How does a small helical protein grip a surface that is mostly charged and polar? Our site, on the transcriptional regulator MraZ from Pseudomonadota, mixes arginines, lysines, histidines and aspartates with the exposed backbone of strands and loops. A binder has to repay the cost of stripping water from these groups.

Here is the target: MFRGEFSLTIDSKGRLAVPSRYRERLSEACGGKLVTTISLMNRCLCVYPFPQWQTLEDELKVLPALDRKAQSISHLLIGHASECDMDSHGRILVPQKLRKFAGLDKHVSMVGMVHRFELWDEAAWASTRDTLLGQVPDLLDEPSEALSSLVL

And here is our starting binder, 66 residues long: MTPAEKLAELAEEALEKREDTDEFAEAFEAFLRKYGDDMSDEEFNEAVDLEDEVYDIIKEREEAAQ

Folding the sequences together gives this model.
């Protein structure tokens, strides 16, 4: 569903316009219902259409209550989750606490990740992208079984 | 001039210069950087609505040219 990169703006009130190409898709797929939480891997936000969020939440709910690692991950993801619905015009309002976590200030990169999209500070995304590109030889050296099966 | 009227000027320029959807999206984001903090929620929503209408016009032109 989501792919590519878009350069977006977030204002001081946390308002962000969803790219026009996605507005109809999101309205049809989920009625604009979105859940935003932190990324565990990067200082960015992950935005899920509600059905995809519900799948993740259901998976988190069945993790053992005494598994400390699983509970820590759940506290981070569910504890930072906020309903940031896209309104009928195509606007999302990102809460200040989440903006602060991801360092979102005016220049934002929206990065499609198939079932969700991410919101990054634009400079932080550019730096991460450049770092990842520099790491490609190492990423492909001794690849996992899943990675080895891909045609690149 | 209202932010919506300013965006309408940018839209007219985009259509005259035959910008594609990506070029207009960049112009809209630059508009939001300049005017976003000064807009009420109503003004912001009007701007997003207008951008969506212009996006559809540009996209329809591109499809008709194929």
């Amino acid at each position: 569903m989501f792919r590519g990169e878009f350069s977006l703006t977030i204002d001081s009130k946390g308002r962000l316009a969803v790219p026009s190409r996605y507005r109809e898709r999101l309205s049809e797929a989920c009625g604009g219902k979105l859940v935003t939480t932190i990324s565990l891997m990067n200082r960015c936000l992950c935005v899920y259409p509600f059905p995809q969020w519900q799948t993740l939440e259901d998976e988190l709910k069945v993790l053992p209550a005494l598994d400390r690692k699983a509970q820590s991950i759940s506290h981070l993801l569910i504890g930072h989750a906020s309903e940031c619905d896209m309104d009928s015009h195509g606007r999302i309002l990102v809460p200040q606490k989440l903006r602060k976590f991801a360092g979102l200030d005016k220049h934002v990169s929206m990065v499609g990740m198939v079932h969700r999209f991410e919101l990054w500070d634009e400079a932080a995304w550019a730096s991460t992208r450049d770092t990842l590109l520099g790491q490609v030889p190492d990423l492909l050296d001794e690849p996992s079984e899943a990675l080895s099966s891909l045609v690149l | 001039m209202t932010p919506a009227e300013k965006l309408a000027e940018l839209a007219e320029e985009a259509l005259e210069k035959r910008e594609d959807t990506d070029e207009f999206a960049e112009a809209f984001e630059a508009f939001l950087r300049k005017y976003g903090d000064d807009m009420s929620d109503e003004e912001f929503n009007e701007a997003v609505d207008l951008e969506d209408e212009v996006y559809d016009i540009i996209k329809e032109r591109e499809e008709a040219a194929q």

All the structures and binding effects here are computed rather than measured, and they may be mistaken. Each step mutates the binder and compares the result with the running best.

## Step 1: N45D, E51H, Y55W

We begin on the binder's third helix. Asn45 rests against the target's His89, Glu51 bonds to its Ser20 and Arg23, and Tyr55 lies on its Ser20 and Arg21. Predicted affinity after these mutations is greatly reduced, so we keep the starting design.

The binder shifts. Asp45 now bonds to the target's Ser12, near the like charge of Asp11, while His51 reaches its Arg91 and Trp55 its His89. The second helix loses contacts with the target's Thr9 and His107, suggesting that the original alignment matters.

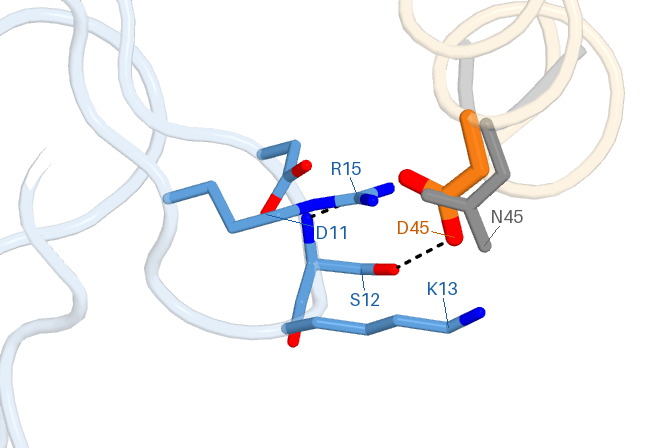
N45D near the target's Asp11, Ser12, Lys13 and Arg15, with the old binder laid onto the new pose (old side chain gray, new orange, target residues blue). Dashes in these pictures mark polar contacts in a single prediction; the text follows the consensus of the predictions, so the two can differ.

## Step 2: E29Q, N45D

Glu29, on the second helix, touches the target's Leu8 and hydrogen-bonds with its Thr9, while Asn45 meets its His89. As a result of these mutations, computed affinity increases, and this becomes the running best.

Gln29 keeps the same contacts without the charge. Asp45 stays against the target's His89 and gains a salt bridge to Arg91, despite the nearby Asp87. That bridge plausibly helps in this pose, though we cannot separate the two mutations.

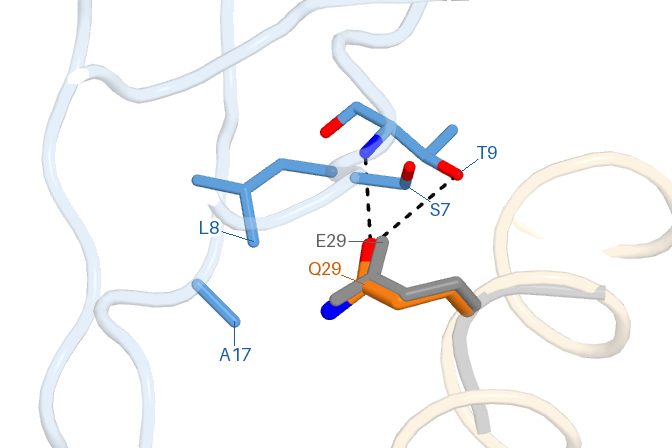
E29Q beside the target's Ser7, Leu8, Thr9 and Ala17.

## Step 3: D37F, F44L, Y55Q

The binder's Asp37 hydrogen-bonds to the target's Ser12. Phe44 lies against the target's Arg15, Leu16 and Arg91, and Tyr55 against its Ser20 and Arg21. From what the model says, this trio likely diminishes binding severely, and we drop it.

No reliable complex emerges, so we have no new contacts to read. Losing a hydrogen-bonding side chain and both rings could each contribute.

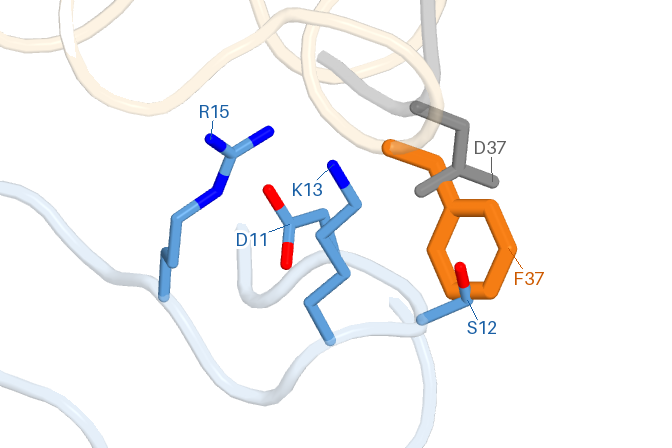
D37F laid onto the earlier pose, near the target's Asp11, Ser12, Lys13 and Arg15.

## Step 4: D22W, S40L, D49F

The binder's Asp22 forms a salt bridge with the target's Arg21. Ser40, in the loop, bonds through its backbone to the target's Arg15, and Asp49 bonds to its His89. Under these mutations, expected affinity goes down sharply, and the running best stands.

The binder's placement becomes uncertain. Greasy side chains probably cannot replace what the aspartates offer their polar partners.

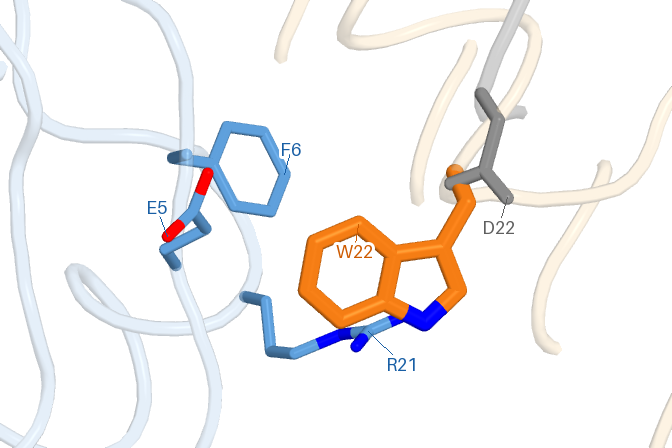
D22W with the target's Glu5, Phe6 and Arg21.

## Step 5: F28W, D49Y

Phe28, on the second helix, only grazes the target's Ala17, while Asp49 hydrogen-bonds to its His89. As a variant of the running best, this pair is predicted to be a far weaker binder, and we set it aside.

The model cannot settle on an arrangement. Both side chains grow, so crowding is possible, as is the loss of the histidine's partner.

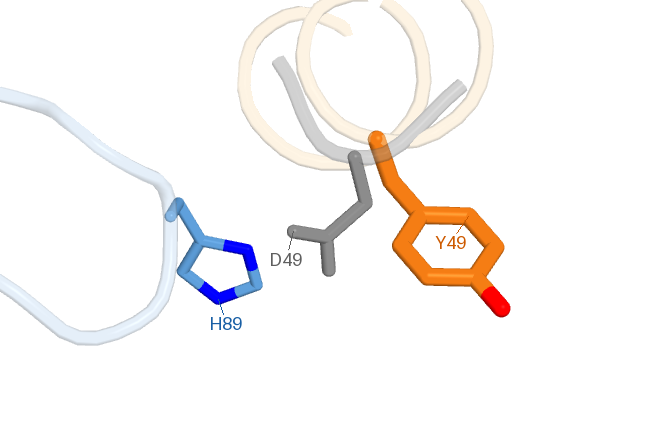
D49Y beside the target's His89.

## Step 6: D22S, D37A, E51N

These three binder acids engage the target's Arg21, Ser12, and Ser20 with Arg23, respectively. In the prediction, replacing them renders the binder much less sticky, so nothing carries forward.

We get no trustworthy pose. No bulk is added here, which points toward lost charge pairing and hydrogen bonds on an arginine-rich surface.

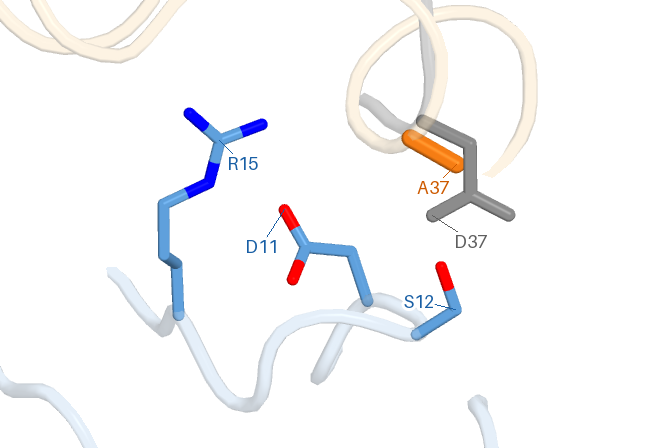
D37A laid onto the earlier pose, near the target's Asp11, Ser12 and Arg15.

## Step 7: R33K, M39L, D52P

The binder's Arg33 bonds to the target's Thr9 and leans on its Lys106 and His107. Met39 offers backbone to the target's Lys13 and Arg15, and Asp52 pairs with its Arg23. Modelled affinity after these mutations is greatly reduced, and we discard them.

Lys33 keeps the same neighbors but bonds to the target's His107, and Leu39 loses the bond to its Lys13. Pro52 merely touches the target's Arg23. Proline, lacking a backbone NH, may also strain the helix, though it is only one suspect.

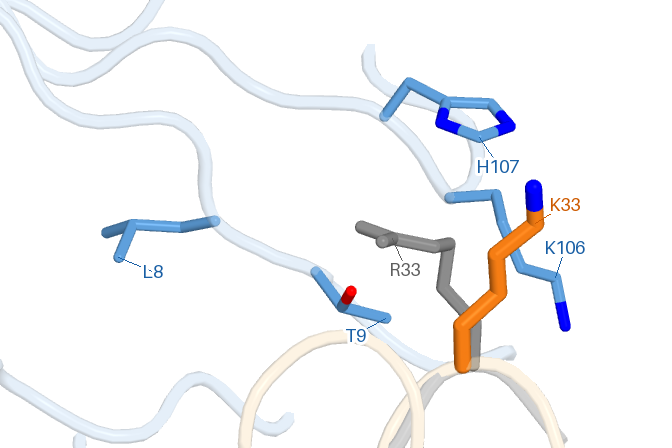
R33K among the target's Leu8, Thr9, Lys106 and His107.

## Step 8: S40I, F44Y, D52E

The binder's Ser40 bonds through its backbone to the target's Arg15, Phe44 lies against Arg15, Leu16 and Arg91, and Asp52 pairs with Arg23. As a result of these mutations, predicted affinity increases, and we have a new running best.

Tyr44 stays against both target arginines and adds a hydrogen bond to the backbone of Ala17. Glu52 keeps its salt bridge, while Ile40 only brushes the target. The new bond is a tempting explanation, but this step does not isolate it.

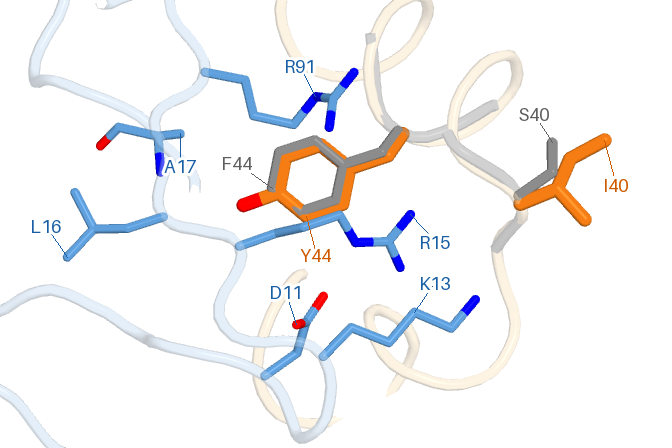
F44Y and S40I near the target's Asp11, Lys13, Arg15, Leu16, Ala17 and Arg91.

## Step 9: D37E, I40F, V48Q

Asp37 bonds to the target's Ser12, and Ile40 skims its Lys13 and Arg15. Val48 sits against the target's Gly90, with a backbone bond to Arg23. From what the model says, these mutations likely diminish binding greatly, so we leave them behind.

The complex is too uncertain to interpret. Every replacement is larger, and there may be too little room.

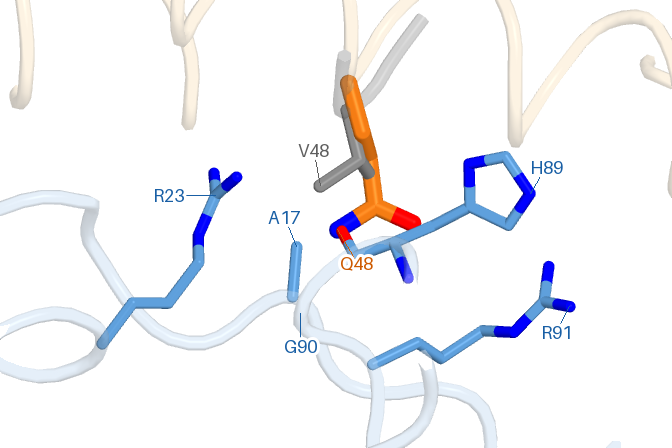
V48Q among the target's Ala17, Arg23, His89, Gly90 and Arg91.

## Step 10: Y44F, E51D

The binder's Tyr44 bonds to the backbone of the target's Ala17, and Glu51 engages its Ser20 and Arg23. Under this pair, computed affinity holds about steady, and the running best stays.

Phe44 loses the hydrogen bond but regains contact with the target's Leu16, and Asp51 keeps both partners. Unless the effects cancel, the hydroxyl at 44 and the extra length at 51 matter little.

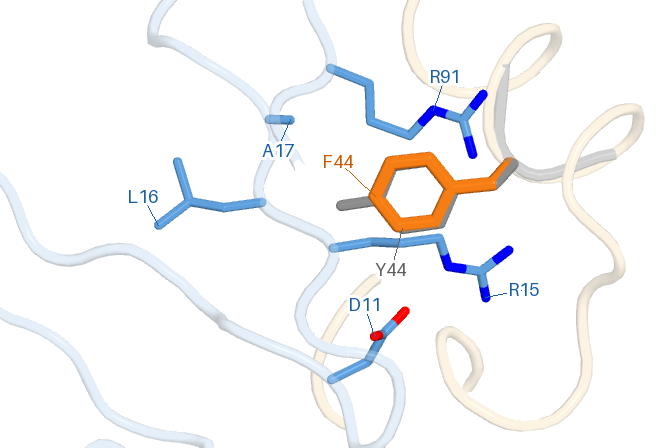
Y44F near the target's Asp11, Arg15, Leu16, Ala17 and Arg91.

## Step 11: F28Y, L32F

On the second helix, Phe28 lightly touches the target's Ala17, and Leu32 rests on its Thr9. As a variant of the running best, this is expected to be a weaker binder, and we pass it over.

Tyr28 only grazes the target's Ala17 and Arg23, and Phe32 still meets its Thr9. The contacts do not explain the decline.

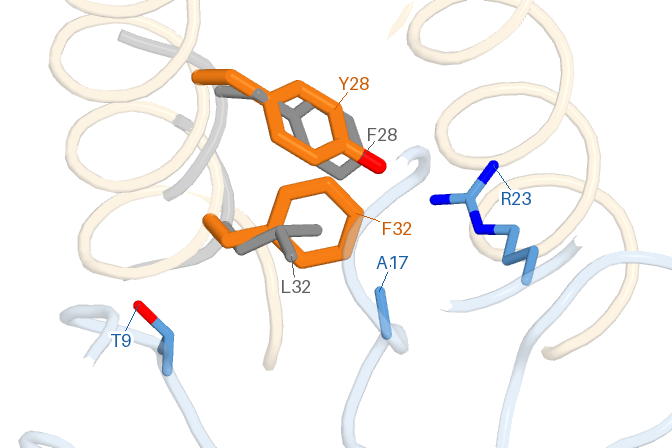
L32F and F28Y with the target's Thr9, Ala17 and Arg23.

## Step 12: Q29W, Y44Q

The binder's Gln29 hydrogen-bonds with the target's Thr9, while Tyr44 lies against its Arg15 and Arg91. These mutations render the modelled binder far less sticky, and neither is kept.

No dependable pose appears. Tryptophan probably cannot reproduce glutamine's bonds along the strand, and glutamine offers the arginines no ring.

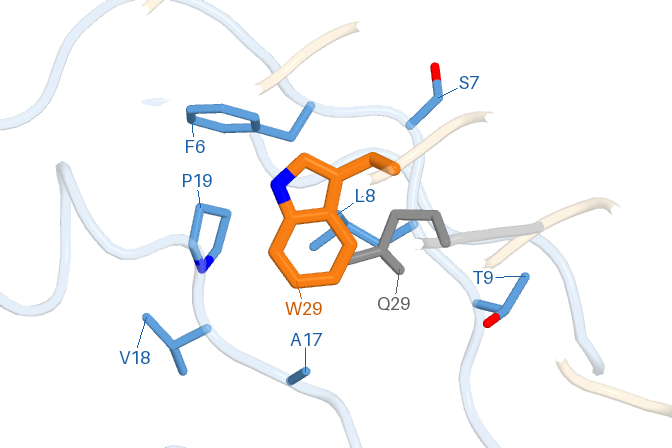
Q29W near the target's Phe6, Ser7, Leu8, Thr9, Ala17, Val18 and Pro19.

## Step 13: R33E, D41S, Y55F

Arg33 meets the target's Thr9, Lys106 and His107. Asp41, early in the third helix, bridges the target's Arg15 and Arg91, and Tyr55 covers its Ser20 and Arg21. Predicted affinity after these mutations is sharply reduced, so the running best remains.

The docking is unresolved. Reversing one charge and removing another seem likelier causes than losing a hydroxyl.

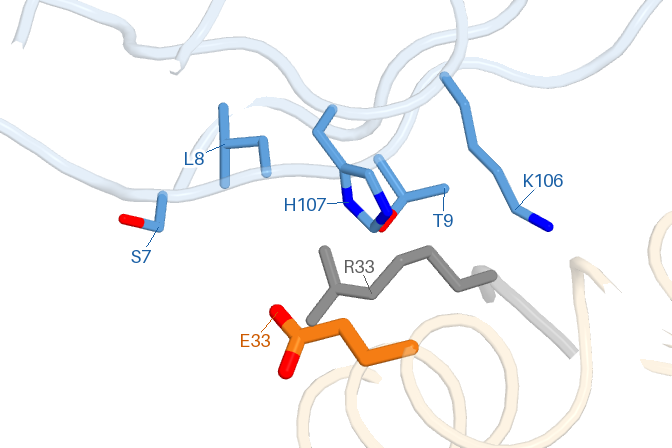
R33E near the target's Ser7, Leu8, Thr9, Lys106 and His107.

## Step 14: F28Q, D45I, D49A

The binder's Phe28 has little contact with the target. Asp45 and Asp49 both touch the target's His89, and Asp45 also pairs with its Arg91. As a result of these mutations, expected affinity decreases steeply, and we move on without them.

The model finds no convincing fit. Isoleucine and alanine cannot supply the aspartates' polar bonds, and replacing Phe28 might disturb the binder's own core.

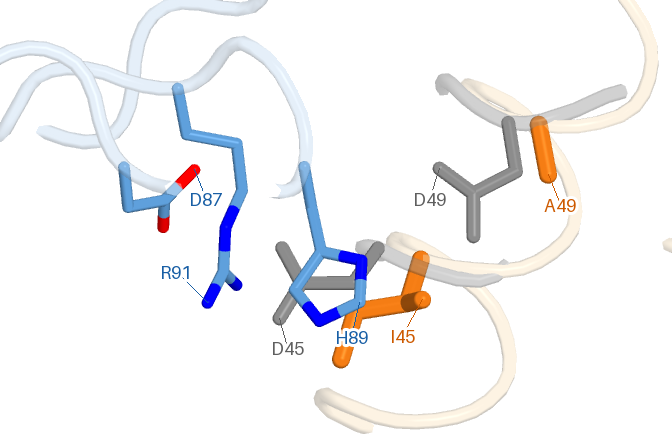
D45I and D49A beside the target's Asp87, His89 and Arg91.

## Step 15: I40S, E51D, E52T

The binder's Ile40 skims the target's Lys13 and Arg15. Glu51 and Glu52 both pair with the target's Arg23, and Glu51 also bonds to its Ser20. From what the model says, this trio likely enhances binding, and it becomes the running best.

Ser40 restores the backbone bond to the target's Arg15. Around the target's Arg23, Asp51 keeps the salt bridge while releasing Ser20, Thr52 supplies a hydrogen bond, and Val48 now nestles in. Perhaps one acid suffices here, though the restored serine could also explain the gain.

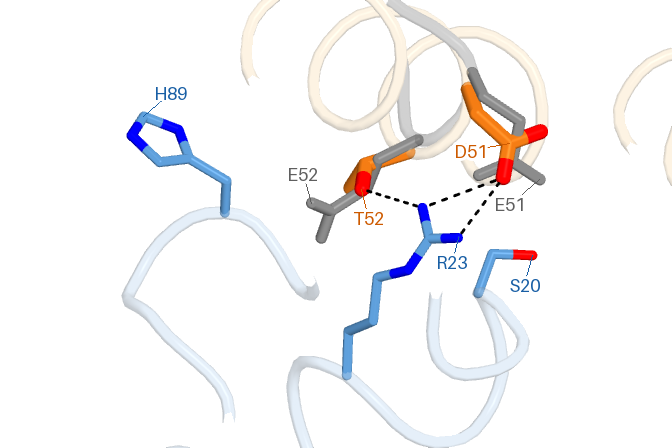
E51D and E52T with the target's Ser20, Arg23 and His89.

## Step 16: R33D, D41L

The binder's Arg33 now bonds to both Thr9 and His107 of the target, and Asp41 bridges its Arg15 and Arg91. Under these mutations, modelled affinity goes down heavily, and we reject them.

The pose is unreliable. Aspartate probably lacks arginine's reach, and leucine cannot pair with a charge. As in step 13, both positions change together, so we cannot divide the blame.

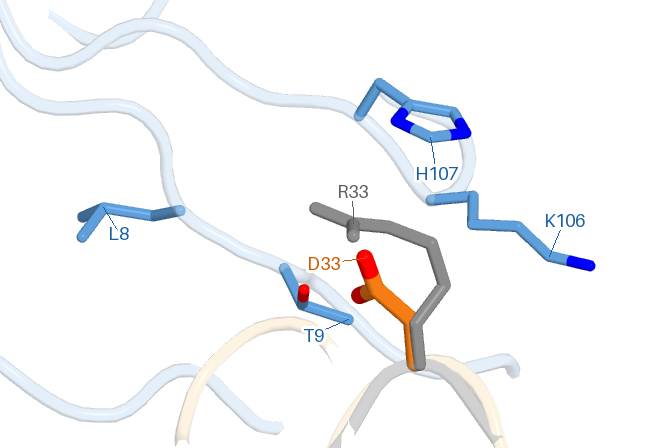
R33D laid onto the earlier pose, near the target's Leu8, Thr9, Lys106 and His107.

## Step 17: D41E, Y44E, Y55E

The binder's Asp41 and Tyr44 share the target's Arg15 and Arg91, while Tyr55 lies on its Ser20 and Arg21. As a variant of the running best, this is predicted to be a much weaker binder, and it goes no further.

The model cannot place it securely. Extra negative charge, even beside arginines, apparently does not make up for losing the rings and lengthening residue 41.

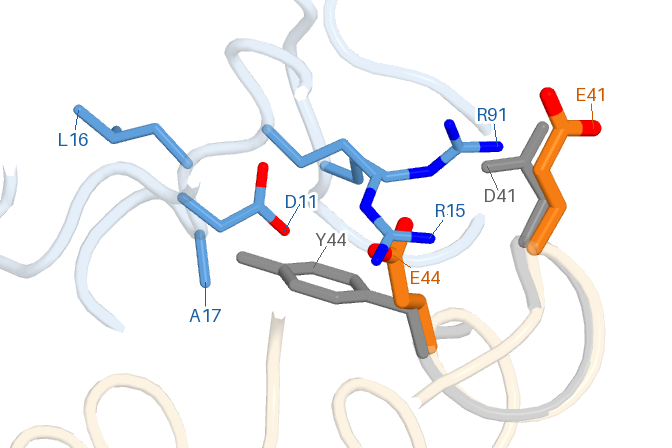
Y44E and D41E laid onto the earlier pose, near the target's Asp11, Arg15, Leu16, Ala17 and Arg91.

## Step 18: D22Y, F28M, V48A

The binder's Asp22 pairs with the target's Arg21, Phe28 brushes its Ala17 and Arg23, and Val48 rests against its Arg23 and Gly90. By the model's estimate, these mutations render the binder far less sticky, and the running best is unchanged.

No clear binding mode emerges. A lost salt bridge and looser packing are both plausible causes.

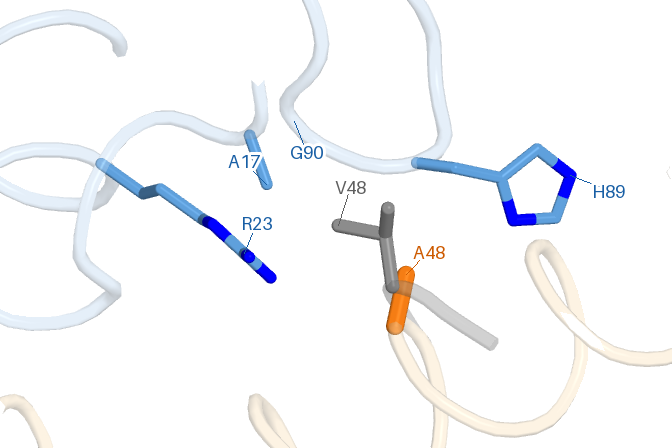
V48A among the target's Ala17, Arg23, His89 and Gly90.

## What this target asks for

Our best design overall comes from step 15 and is predicted to bind far better than the start, with a confidently modelled interface. It carries E29Q, F44Y, N45D, E51D and D52T: MTPAEKLAELAEEALEKREDTDEFAEAFQAFLRKYGDDMSDEEYDEAVDLDTEVYDIIKEREEAAQ

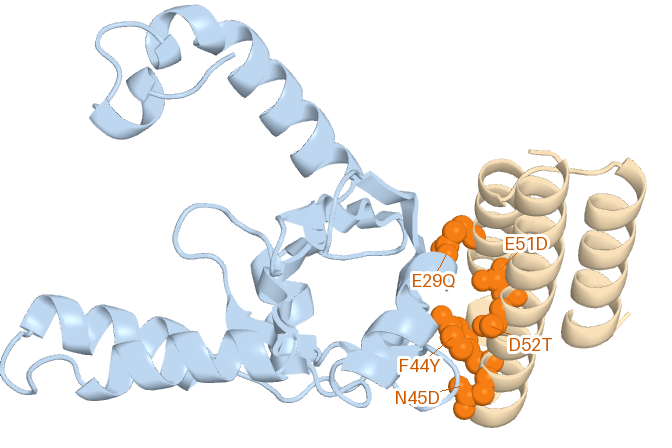
The final complex, with the target pale blue, the binder pale orange and side chains that differ from the start as orange spheres.

Our mutations always come in groups, so the lessons for single positions are inferences. The predictions favor well-placed acids facing the target's arginines: binder Asp22 at Arg21, Asp41 at Arg15 and Arg91, Asp45 at Arg91, and Asp51 at Arg23, supported by a polar Thr52.

They favor hydrogen-bonding partners too: binder Gln29 and Arg33 at the target's Thr9 and His107 region, Asp37 at its Ser12, and Asp49 at its His89. The binder's backbone at Gly36, Met39 and Ser40 holds the target's Arg15. For packing, they favor tyrosine or phenylalanine at binder position 44, tyrosine at 55, and the compact Leu32 and Val48, with Phe28 left alone.

The predictions argue against trading these polar contacts for hydrophobic bulk, reversing the charge at 33, putting proline in the third helix, or giving up the rings for more acid.